Student: The target is a transcriptional repressor from Mucilaginibacter, or possibly one domain of it: MNYQTQIHRASKSRLTEKQKEYNRVNDLIVEFINTLTDTKDAEFLWLEITKKGYKMSITSFYSRLKKLVEAGLIIKIHVANNKFVYKSTLY

The starting binder is a nanobody: QLQLVESGGGLVQAGGSLRLSCTASGSTRRSGWFRQGPGKEREFVAYIGAAGGSTYYADSVKGRFTISRDNAKNTLYLQMNSLKSEDTAVYYCAAQDGNIYGGLNVWGKGTRVTVSS

A model of the two together, with the target as the first chain:
């Protein structure tokens, strides 16, 4: 096995673990939102996730919320001029 | 394509118990039970999350119903105890296909539960 092949395999393995961690954190965000029977804005959700030890920028958190909405895991509701709240799909 | 088949429905007297099963043709992650009573909209009953087996219940069934999963058998269960006439409904299982990231995108055809008083 040459050096290029070894580097490629190591990179692929690291990307797989990075994807697993990304998905695990997203699953935790969904499970948290599923504990809420009402709607919350993104800042509230971000602060609560931060309290749980999952640190990320608010911009990164908005990106995750967007993907979760697109995947049908949470619901986004428009309440006013560029103001949005989020809720569980269960209730 | 993933398929879900419910079983275990039937006629039972109030106060009795039933166990519903939902067998999947493949791997699942998020899963849940929903029901639709006569003349009512479909409503949430119980949910089991993707990781760690976190469970959530509708208030109307909390303490009486238990959701569980056997991943080796690809089977989701709903243990229903202390049944009431209000529990009469067609019960549907729903799940996330384990190969697709997303919500509950596969649904069974339902199993009927009738609770007589």
């Amino acid at each position: 096995m040459n050096y290029q092949t070894q580097i490629h395999r190591a990179s692929k393995s690291r990307l797989t673990e990075k994807q697993k961690e990304y998905n695990r954190v997203n699953d935790l965000i969904v499970e948290f939102i599923n504990t809420l029977t009402d709607t919350k804005d993104a800042e509230f959700l971000w602060l609560e996730i931060t309290k749980k030890g999952y640190k990320m920028s608010i911009t990164s958190f908005y990106s995750r919320l967007k993907k979760l909405v697109e995947a049908g895991l949470i619901i986004k509701i428009h309440v006013a001029n560029n103001k949005f709240v989020y809720k569980s799909t269960l209730y | 394509q993933l398929q879900l088949v419910e079983s275990g429905g039937g006629l039972v007297q109030a106060g009795g118990s039933l166990r519903l099963s939902c067998t999947a043709s493949g791997s699942t992650r998020r899963s849940g039970w929903f029901r639709q009573g006569p003349g009512k909209e479909r409503e949430f009953v119980a949910y089991i999350g993707a990781a760690g087996g976190s469970t959530y219940y509708a208030d109307s069934v909390k303490g009486r119903f238990t959701i569980s999963r056997d991943n080796a058998k690809n089977t989701l269960y709903l243990q229903m105890n202390s049944l009431k006439s209000e529990d009469t409904a067609v019960y549907y299982c729903a799940a996330q296909d384990g190969n697709i990231y997303g919500g509950l995108n596969v649904w069974g055809k339902g199993t009927r539960v009738t609770v007589s008083s």

How does it sit on the target?

Tutor: Every structure and binding outcome here is computed by a model rather than measured. Numbering runs sequentially along each chain, without an antibody scheme.

The binder's Arg29 and Arg30 form salt bridges with target Asp27, to which its Tyr101 also hydrogen-bonds. Binder Ser54 hydrogen-bonds to target Glu31, while binder Tyr56 bonds to that residue's backbone and rests against target Asn34 and Thr35. Target Leu73 meets the binder's Arg30 and Tyr101, and target Ala71 touches that tyrosine and shares a backbone hydrogen bond with binder Gly103. Finally, binder Phe44 covers target Leu90 and Tyr91, with binder Tyr47 joining it on the leucine.

Student: What does Ala50Ser + Ile100Gly + Gly102Tyr do to the binder?

Tutor: It ranks worse than the start. Binder Ala50 only grazes target Asp27 and Glu31, binder Gly102 brushes target Ala71 and Leu73, and binder Ile100 has no lasting contact. The model cannot place the variant reliably, and those faint contacts don't explain why.

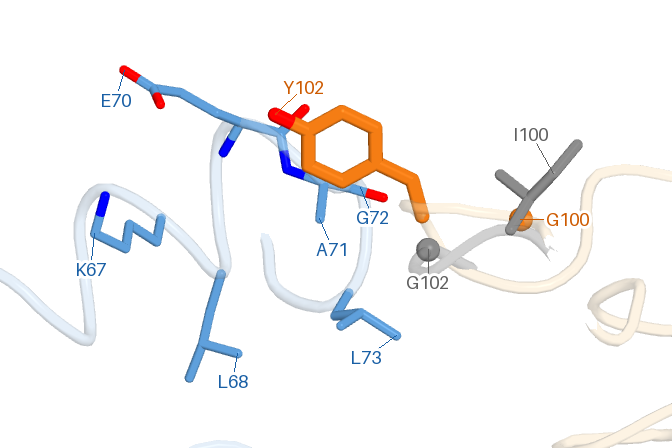
Gly102Tyr and Ile100Gly are overlaid on the starting pose near target Ala71 and Leu73, with old side chains gray, new ones orange and target residues blue. Throughout, dashed lines are the polar contacts of just the one model drawn; a bond that most other predictions lack is treated as absent in the text.

Student: How about Arg29His + Tyr56Phe + Gly103His?

Tutor: That is a predicted loss, with no dependable pose. Histidine is shorter than arginine and mostly neutral, so a salt bridge to target Asp27 probably goes. Phenylalanine lacks the hydroxyl for bonding to target Glu31's backbone, and the other histidine may crowd target Ala71.

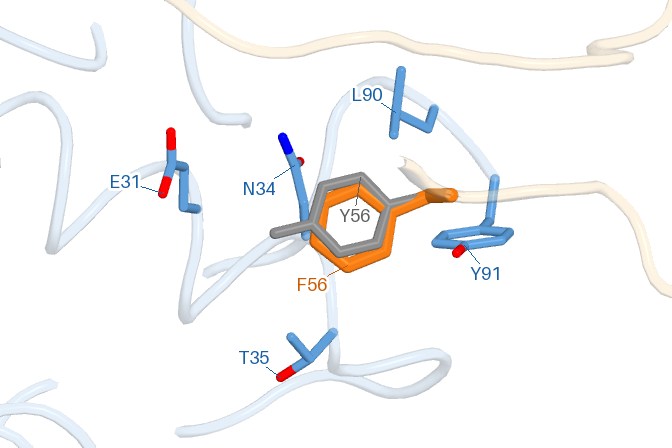
Tyr56Phe is laid onto the starting pose beside target Glu31, Asn34 and Thr35.

Student: And Ala50Ser + Ser54Leu + Tyr101Phe?

Tutor: It comes out behind the start in the prediction. Binder positions 54 and 101 lose the hydroxyls that can bond to target Glu31 and Asp27. That could matter, though the variant's placement is too uncertain to tell.

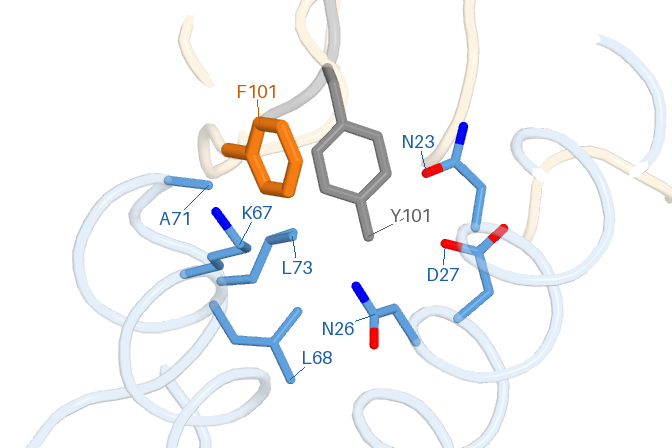
Tyr101Phe appears on the starting pose among target Asp27, Ala71 and Leu73.

Student: What happens with Ala50Ser + Gly52Phe + Gly102Tyr?

Tutor: By the model, it is less likely to bind, and no clear pose emerges. Binder Gly52 has no regular target contact to lose. Replacing two glycines with aromatic residues might instead restrict the shapes their loops can take.

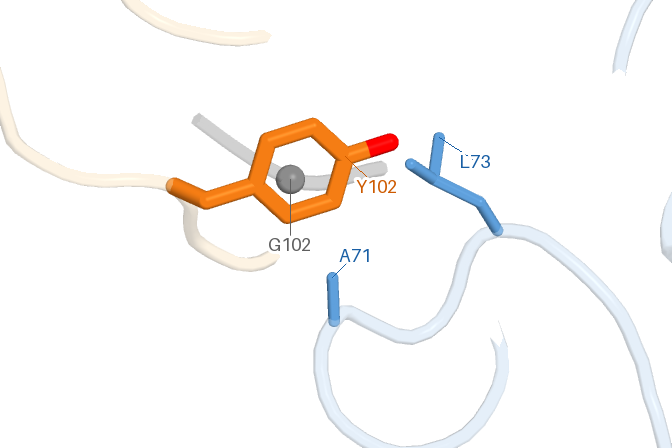
Gly102Tyr is superimposed on the starting pose next to target Ala71 and Leu73.

Student: Where does Tyr47Phe + Gly49Pro + Gly103Asp land?

Tutor: It ranks worse, without a trustworthy pose. Phenylalanine could still cover target Leu90, but proline constrains the binder's backbone near target Glu31, and aspartate brings a charge beside the backbone bond to target Ala71. Any of the three mutations might contribute.

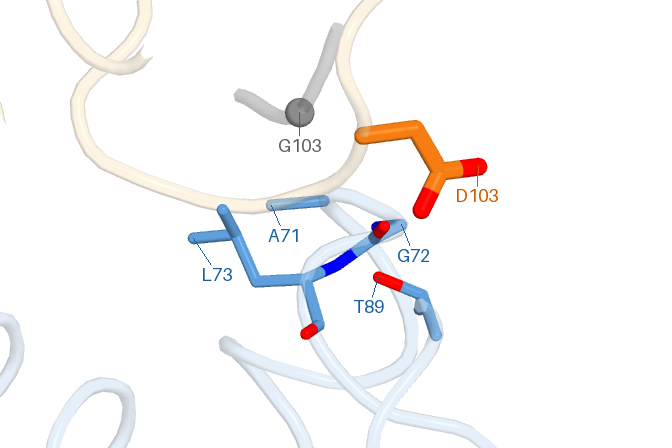
Gly103Asp is drawn on the starting pose near target Ala71, Gly72 and Leu73.

Student: What about Arg29Ser + Arg30Gln + Gly103Tyr?

Tutor: This is a poorer predicted binder than the start. Its contacts are unresolved, but neutral serine and glutamine cannot reproduce the arginines' salt bridges to target Asp27. Tyrosine may also obstruct the close backbone approach to target Ala71.

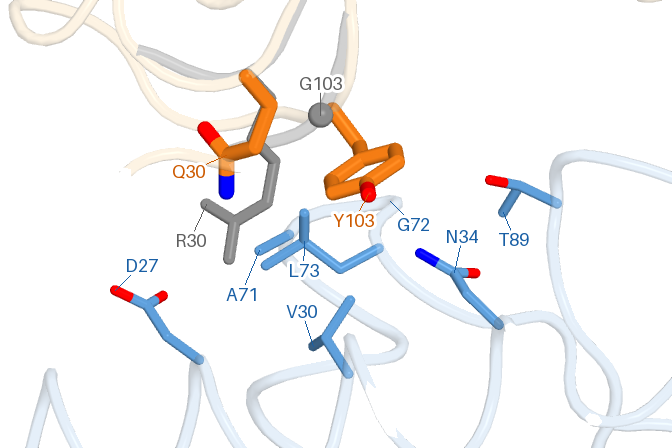
Gly103Tyr and Arg30Gln are overlaid on the starting pose with target Asp27, Ala71 and Leu73.

Student: How does Ala50Ser + Ser54Leu + Gly102Tyr fare?

Tutor: The prediction puts it behind, with no settled position on the target. Leucine's side chain cannot keep binder Ser54's hydrogen bond to target Glu31, though that effect can't be separated from the other two mutations.

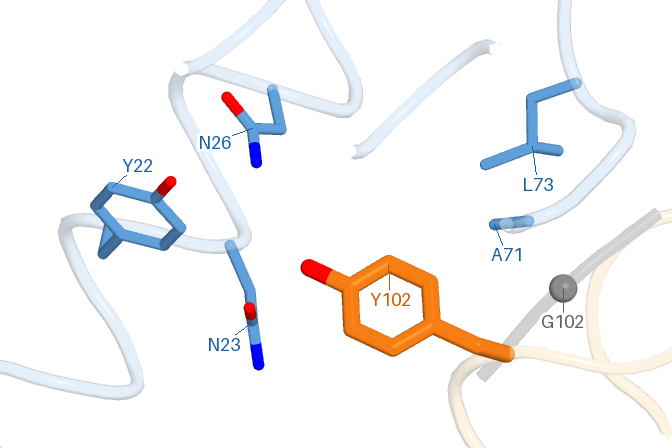
Gly102Tyr is set on the starting pose with target Asn23, Ala71 and Leu73.

Student: And Ala50Ser + Ile100Val + Gly102Asn?

Tutor: It ranks worse than the start. The three original residues touch the target lightly at most, and the variant has no reliable pose, so the contacts leave this result unexplained.

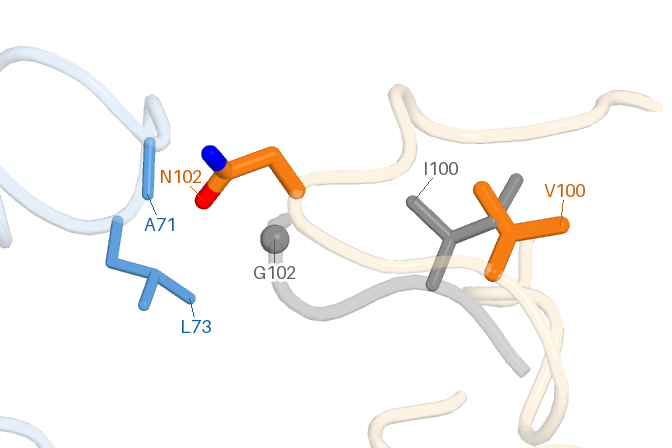
Gly102Asn and Ile100Val appear on the starting pose with target Ala71 and Leu73.

Student: What comes of Ala50Ser + Gly52Trp + Gly102Tyr?

Tutor: A predicted loss, and the model is unsure where the binder sits. Tryptophan and tyrosine need far more room than glycine, so crowding or altered loop shapes are plausible, even where little direct contact is at stake.

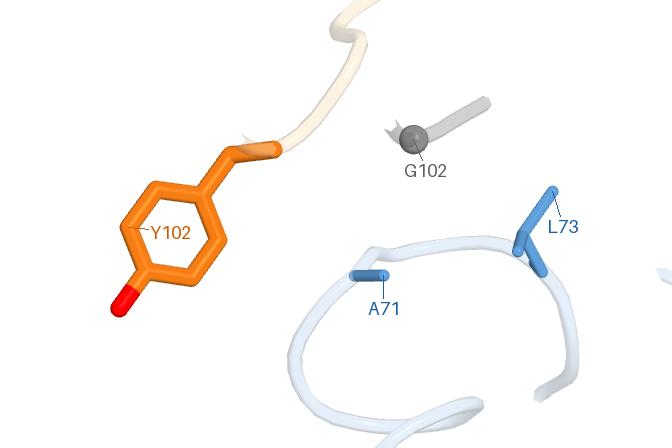
Gly102Tyr is laid onto the starting pose beside target Ala71 and Leu73.

Student: What does the model make of Ala50Ser + Gln96Tyr + Tyr101Phe?

Tutor: It finds the variant less likely to bind and cannot position it firmly. Binder Gln96 has no consistent target contact. At 101, phenylalanine keeps a ring suited to target Ala71 and Leu73, but presumably gives up the bond to target Asp27.

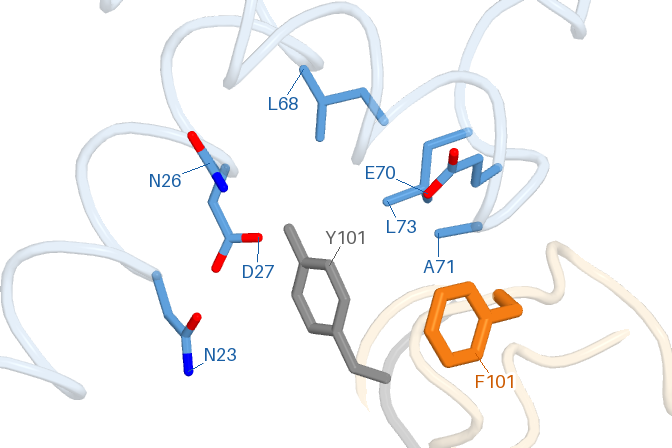
Tyr101Phe is superimposed on the starting pose near target Asp27, Leu68 and Leu73.

Student: How about Ala50Ser + Gly52Leu + Gly102Tyr?

Tutor: It ranks worse, again without a clear pose. Leucine, phenylalanine and tryptophan at binder position 52 all lose alongside the same two mutations, so the trouble could lie with that shared pair.

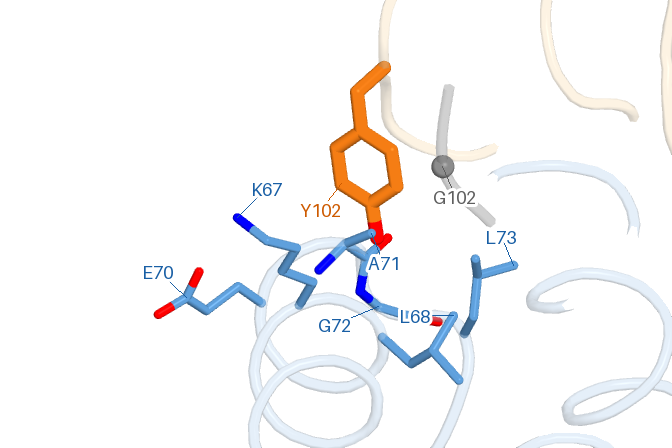
Gly102Tyr is drawn on the starting pose by target Ala71, Gly72 and Leu73.

Student: And Arg29Tyr + Ala50Lys + Ala51His?

Tutor: That makes a poorer predicted binder. Tyrosine cannot keep the salt bridge to target Asp27. Both alanines skim target Glu31, so lysine might seem a good match in charge, but larger side chains may not fit there. No dependable pose settles the question.

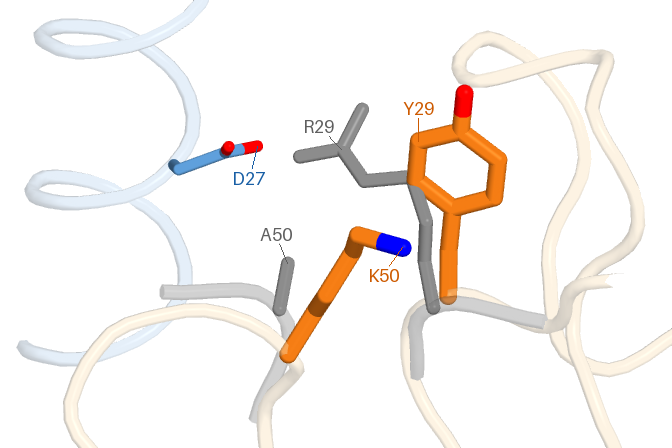
Arg29Tyr and Ala50Lys are overlaid on the starting pose around target Asp27.

Student: What is the result for Ala50Ser + Tyr101Phe + Gly102Tyr?

Tutor: It comes out behind in the prediction, its placement uncertain. One binder loop loses the hydroxyl facing target Asp27 and gains a bulky ring near target Ala71 and Leu73, which may disturb how it sits.

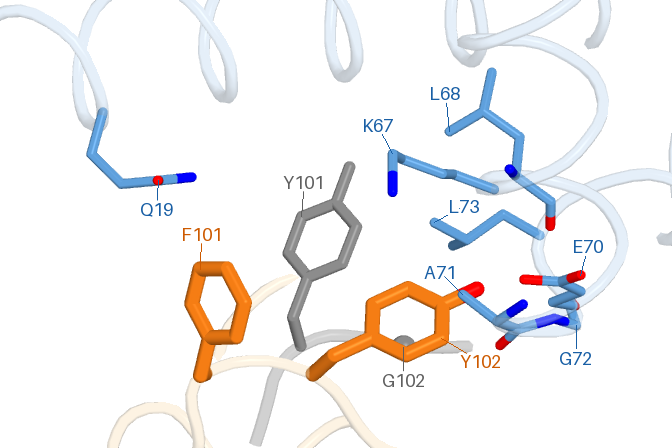
Gly102Tyr and Tyr101Phe appear on the starting pose near target Leu68, Ala71 and Leu73.

Student: What about Arg29His + Arg30Tyr + Tyr56Phe?

Tutor: This is a predicted loss, so the start remains the best design so far. No firm pose is available, but both salt bridges to target Asp27 and the bond to target Glu31's backbone probably disappear, leaving this acidic helix with fewer partners.

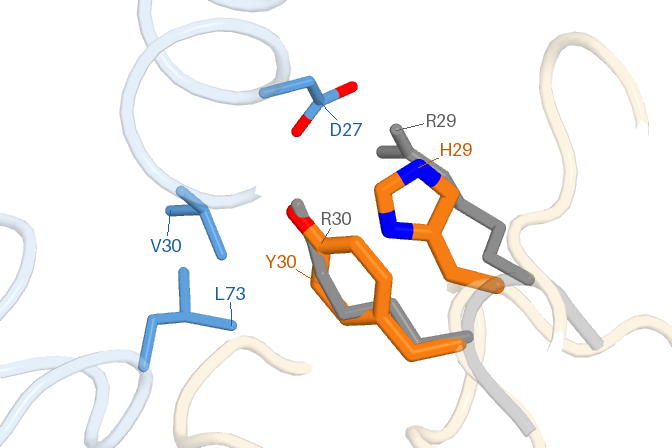
Arg30Tyr and Arg29His are set on the starting pose with target Asp27, Val30 and Leu73.

Student: How does Gly52Glu + Ser54Tyr + Tyr56Arg fare?

Tutor: It ranks far better and becomes the best design so far, with all three mutations carried forward. At binder position 54, serine's hydrogen bond to target Glu31 gives way to a ring lying against target Leu28 and Glu31. Binder Arg56 still touches target Thr35 but drops the old tyrosine's other contacts, and binder Glu52, like the glycine, finds no steady partner.

Elsewhere, target Glu31 gains a salt bridge from binder Arg30, plus a hydrogen bond and packing from binder Tyr47, while binder Tyr101 loses its bond to target Asp27. Broader packing and better partners for the target's glutamate may explain the gain, but no single mutation can take the credit.

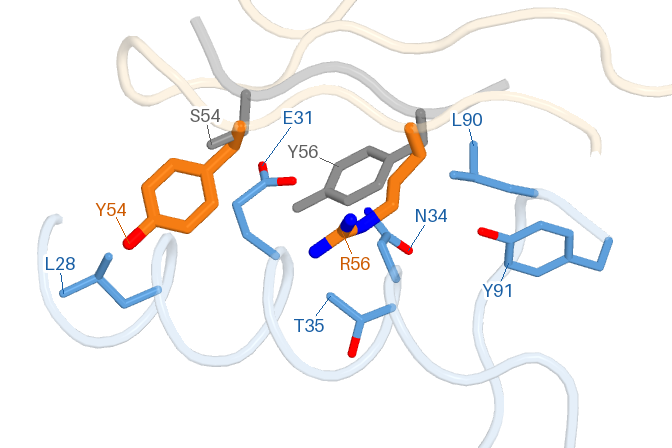
Tyr56Arg and Ser54Tyr are shown with target Leu28, Glu31 and Thr35.

Student: From that design, what does Glu52Leu + Tyr54Ser + Gly102Tyr do?

Tutor: It is far less likely to bind, by the model, and has no reliable pose. Returning to serine removes the ring against target Leu28 and Glu31. That fits a useful role for binder Tyr54, although the lost charge at 52 or the bulk at 102 could also matter.

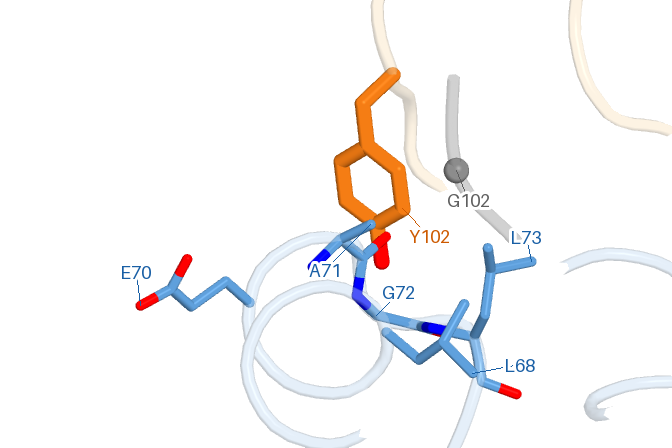
Gly102Tyr is laid onto the earlier design's pose near target Ala71 and Leu73.

Student: And Ala50Ser + Arg56Tyr + Asn99Tyr?

Tutor: That is a large predicted loss. In the best design so far, binder Ala50 nestles against target Asp27 and bonds through its backbone to target Glu31, so serine might upset a close fit. The arginine touching target Thr35 is also replaced, while binder Asn99 has no stable contact to lose. With the new pose uncertain, the cause stays open.

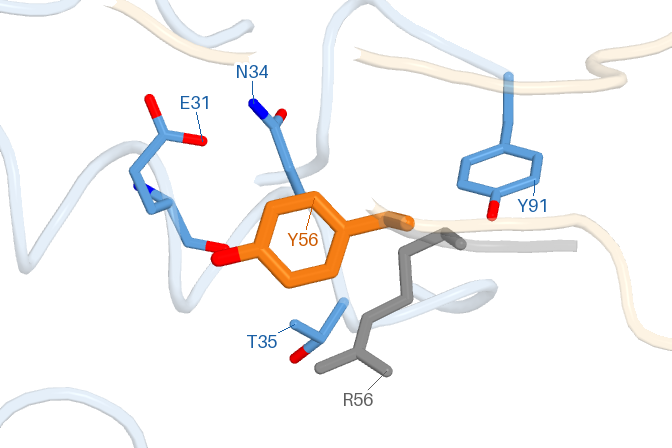
Arg56Tyr is shown beside target Glu31, Asn34, Thr35 and Tyr91.

Student: What happens with Arg29Lys + Gly98Ala + Gly102Ser?

Tutor: It comes out ahead in the prediction, and all three mutations are kept. Binder Lys29 only grazes target Asp27, giving up the salt bridge. Binder Ala98 has no steady contact and Ser102 just brushes target Ala71 and Leu73, like the glycines before them. However, binder Tyr101 regains its hydrogen bond to target Asp27, and binder Gly103 shows the backbone bond to target Ala71 seen at the start. Small replacements for two glycines may steady that loop, though this is an inference.

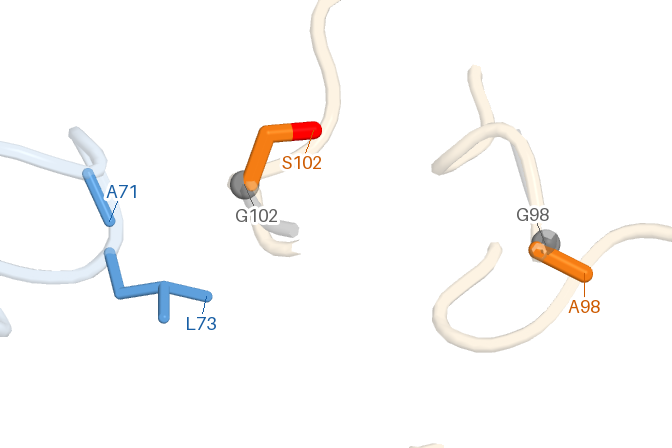
Gly102Ser and Gly98Ala are shown with target Ala71 and Leu73.

Student: Which design is best overall?

Tutor: The one carrying Arg29Lys + Gly52Glu + Ser54Tyr + Tyr56Arg + Gly98Ala + Gly102Ser: QLQLVESGGGLVQAGGSLRLSCTASGSTKRSGWFRQGPGKEREFVAYIGAAEGYTRYADSVKGRFTISRDNAKNTLYLQMNSLKSEDTAVYYCAAQDANIYSGLNVWGKGTRVTVSS

It is a far better predicted binder than the start, and the model is moderately confident of its interface.

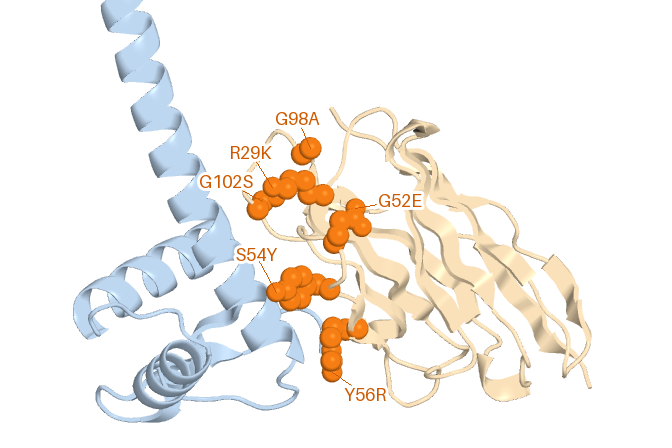
The whole final complex has the target in pale blue and the binder in pale orange, with side chains that differ from the start as orange spheres.

Student: So what does this target want from a binder?

Tutor: The predictions favor charged and polar partners for its acidic helix, with aromatic packing alongside. Binder Arg30 bridges target Asp27 and Glu31 and rests on target Leu73, whereas a salt bridge from position 29 appears dispensable. Tyrosine suits binder positions 47 and 101, probably because it offers both a hydroxyl and a ring. The first bonds to target Glu31 and Asn34 and contacts Leu90; the second bonds to target Asp27 and lies against Leu68 and Leu73.

The favored design also has Phe44 over target Leu90 and Tyr91, its Tyr54 against target Leu28 and Glu31, and its long Arg56 reaching target Thr35. Small residues seem to suit binder positions 50 and 103, whose backbones bond to target Glu31 and Ala71, respectively.

The predictions lean against replacing Arg30 or Ala50, removing Tyr101's hydroxyl, enlarging Gly103, or putting tyrosine at binder position 102, where serine is tolerated. Each of those mutations comes with others, so these cautions apply most firmly to the combinations described.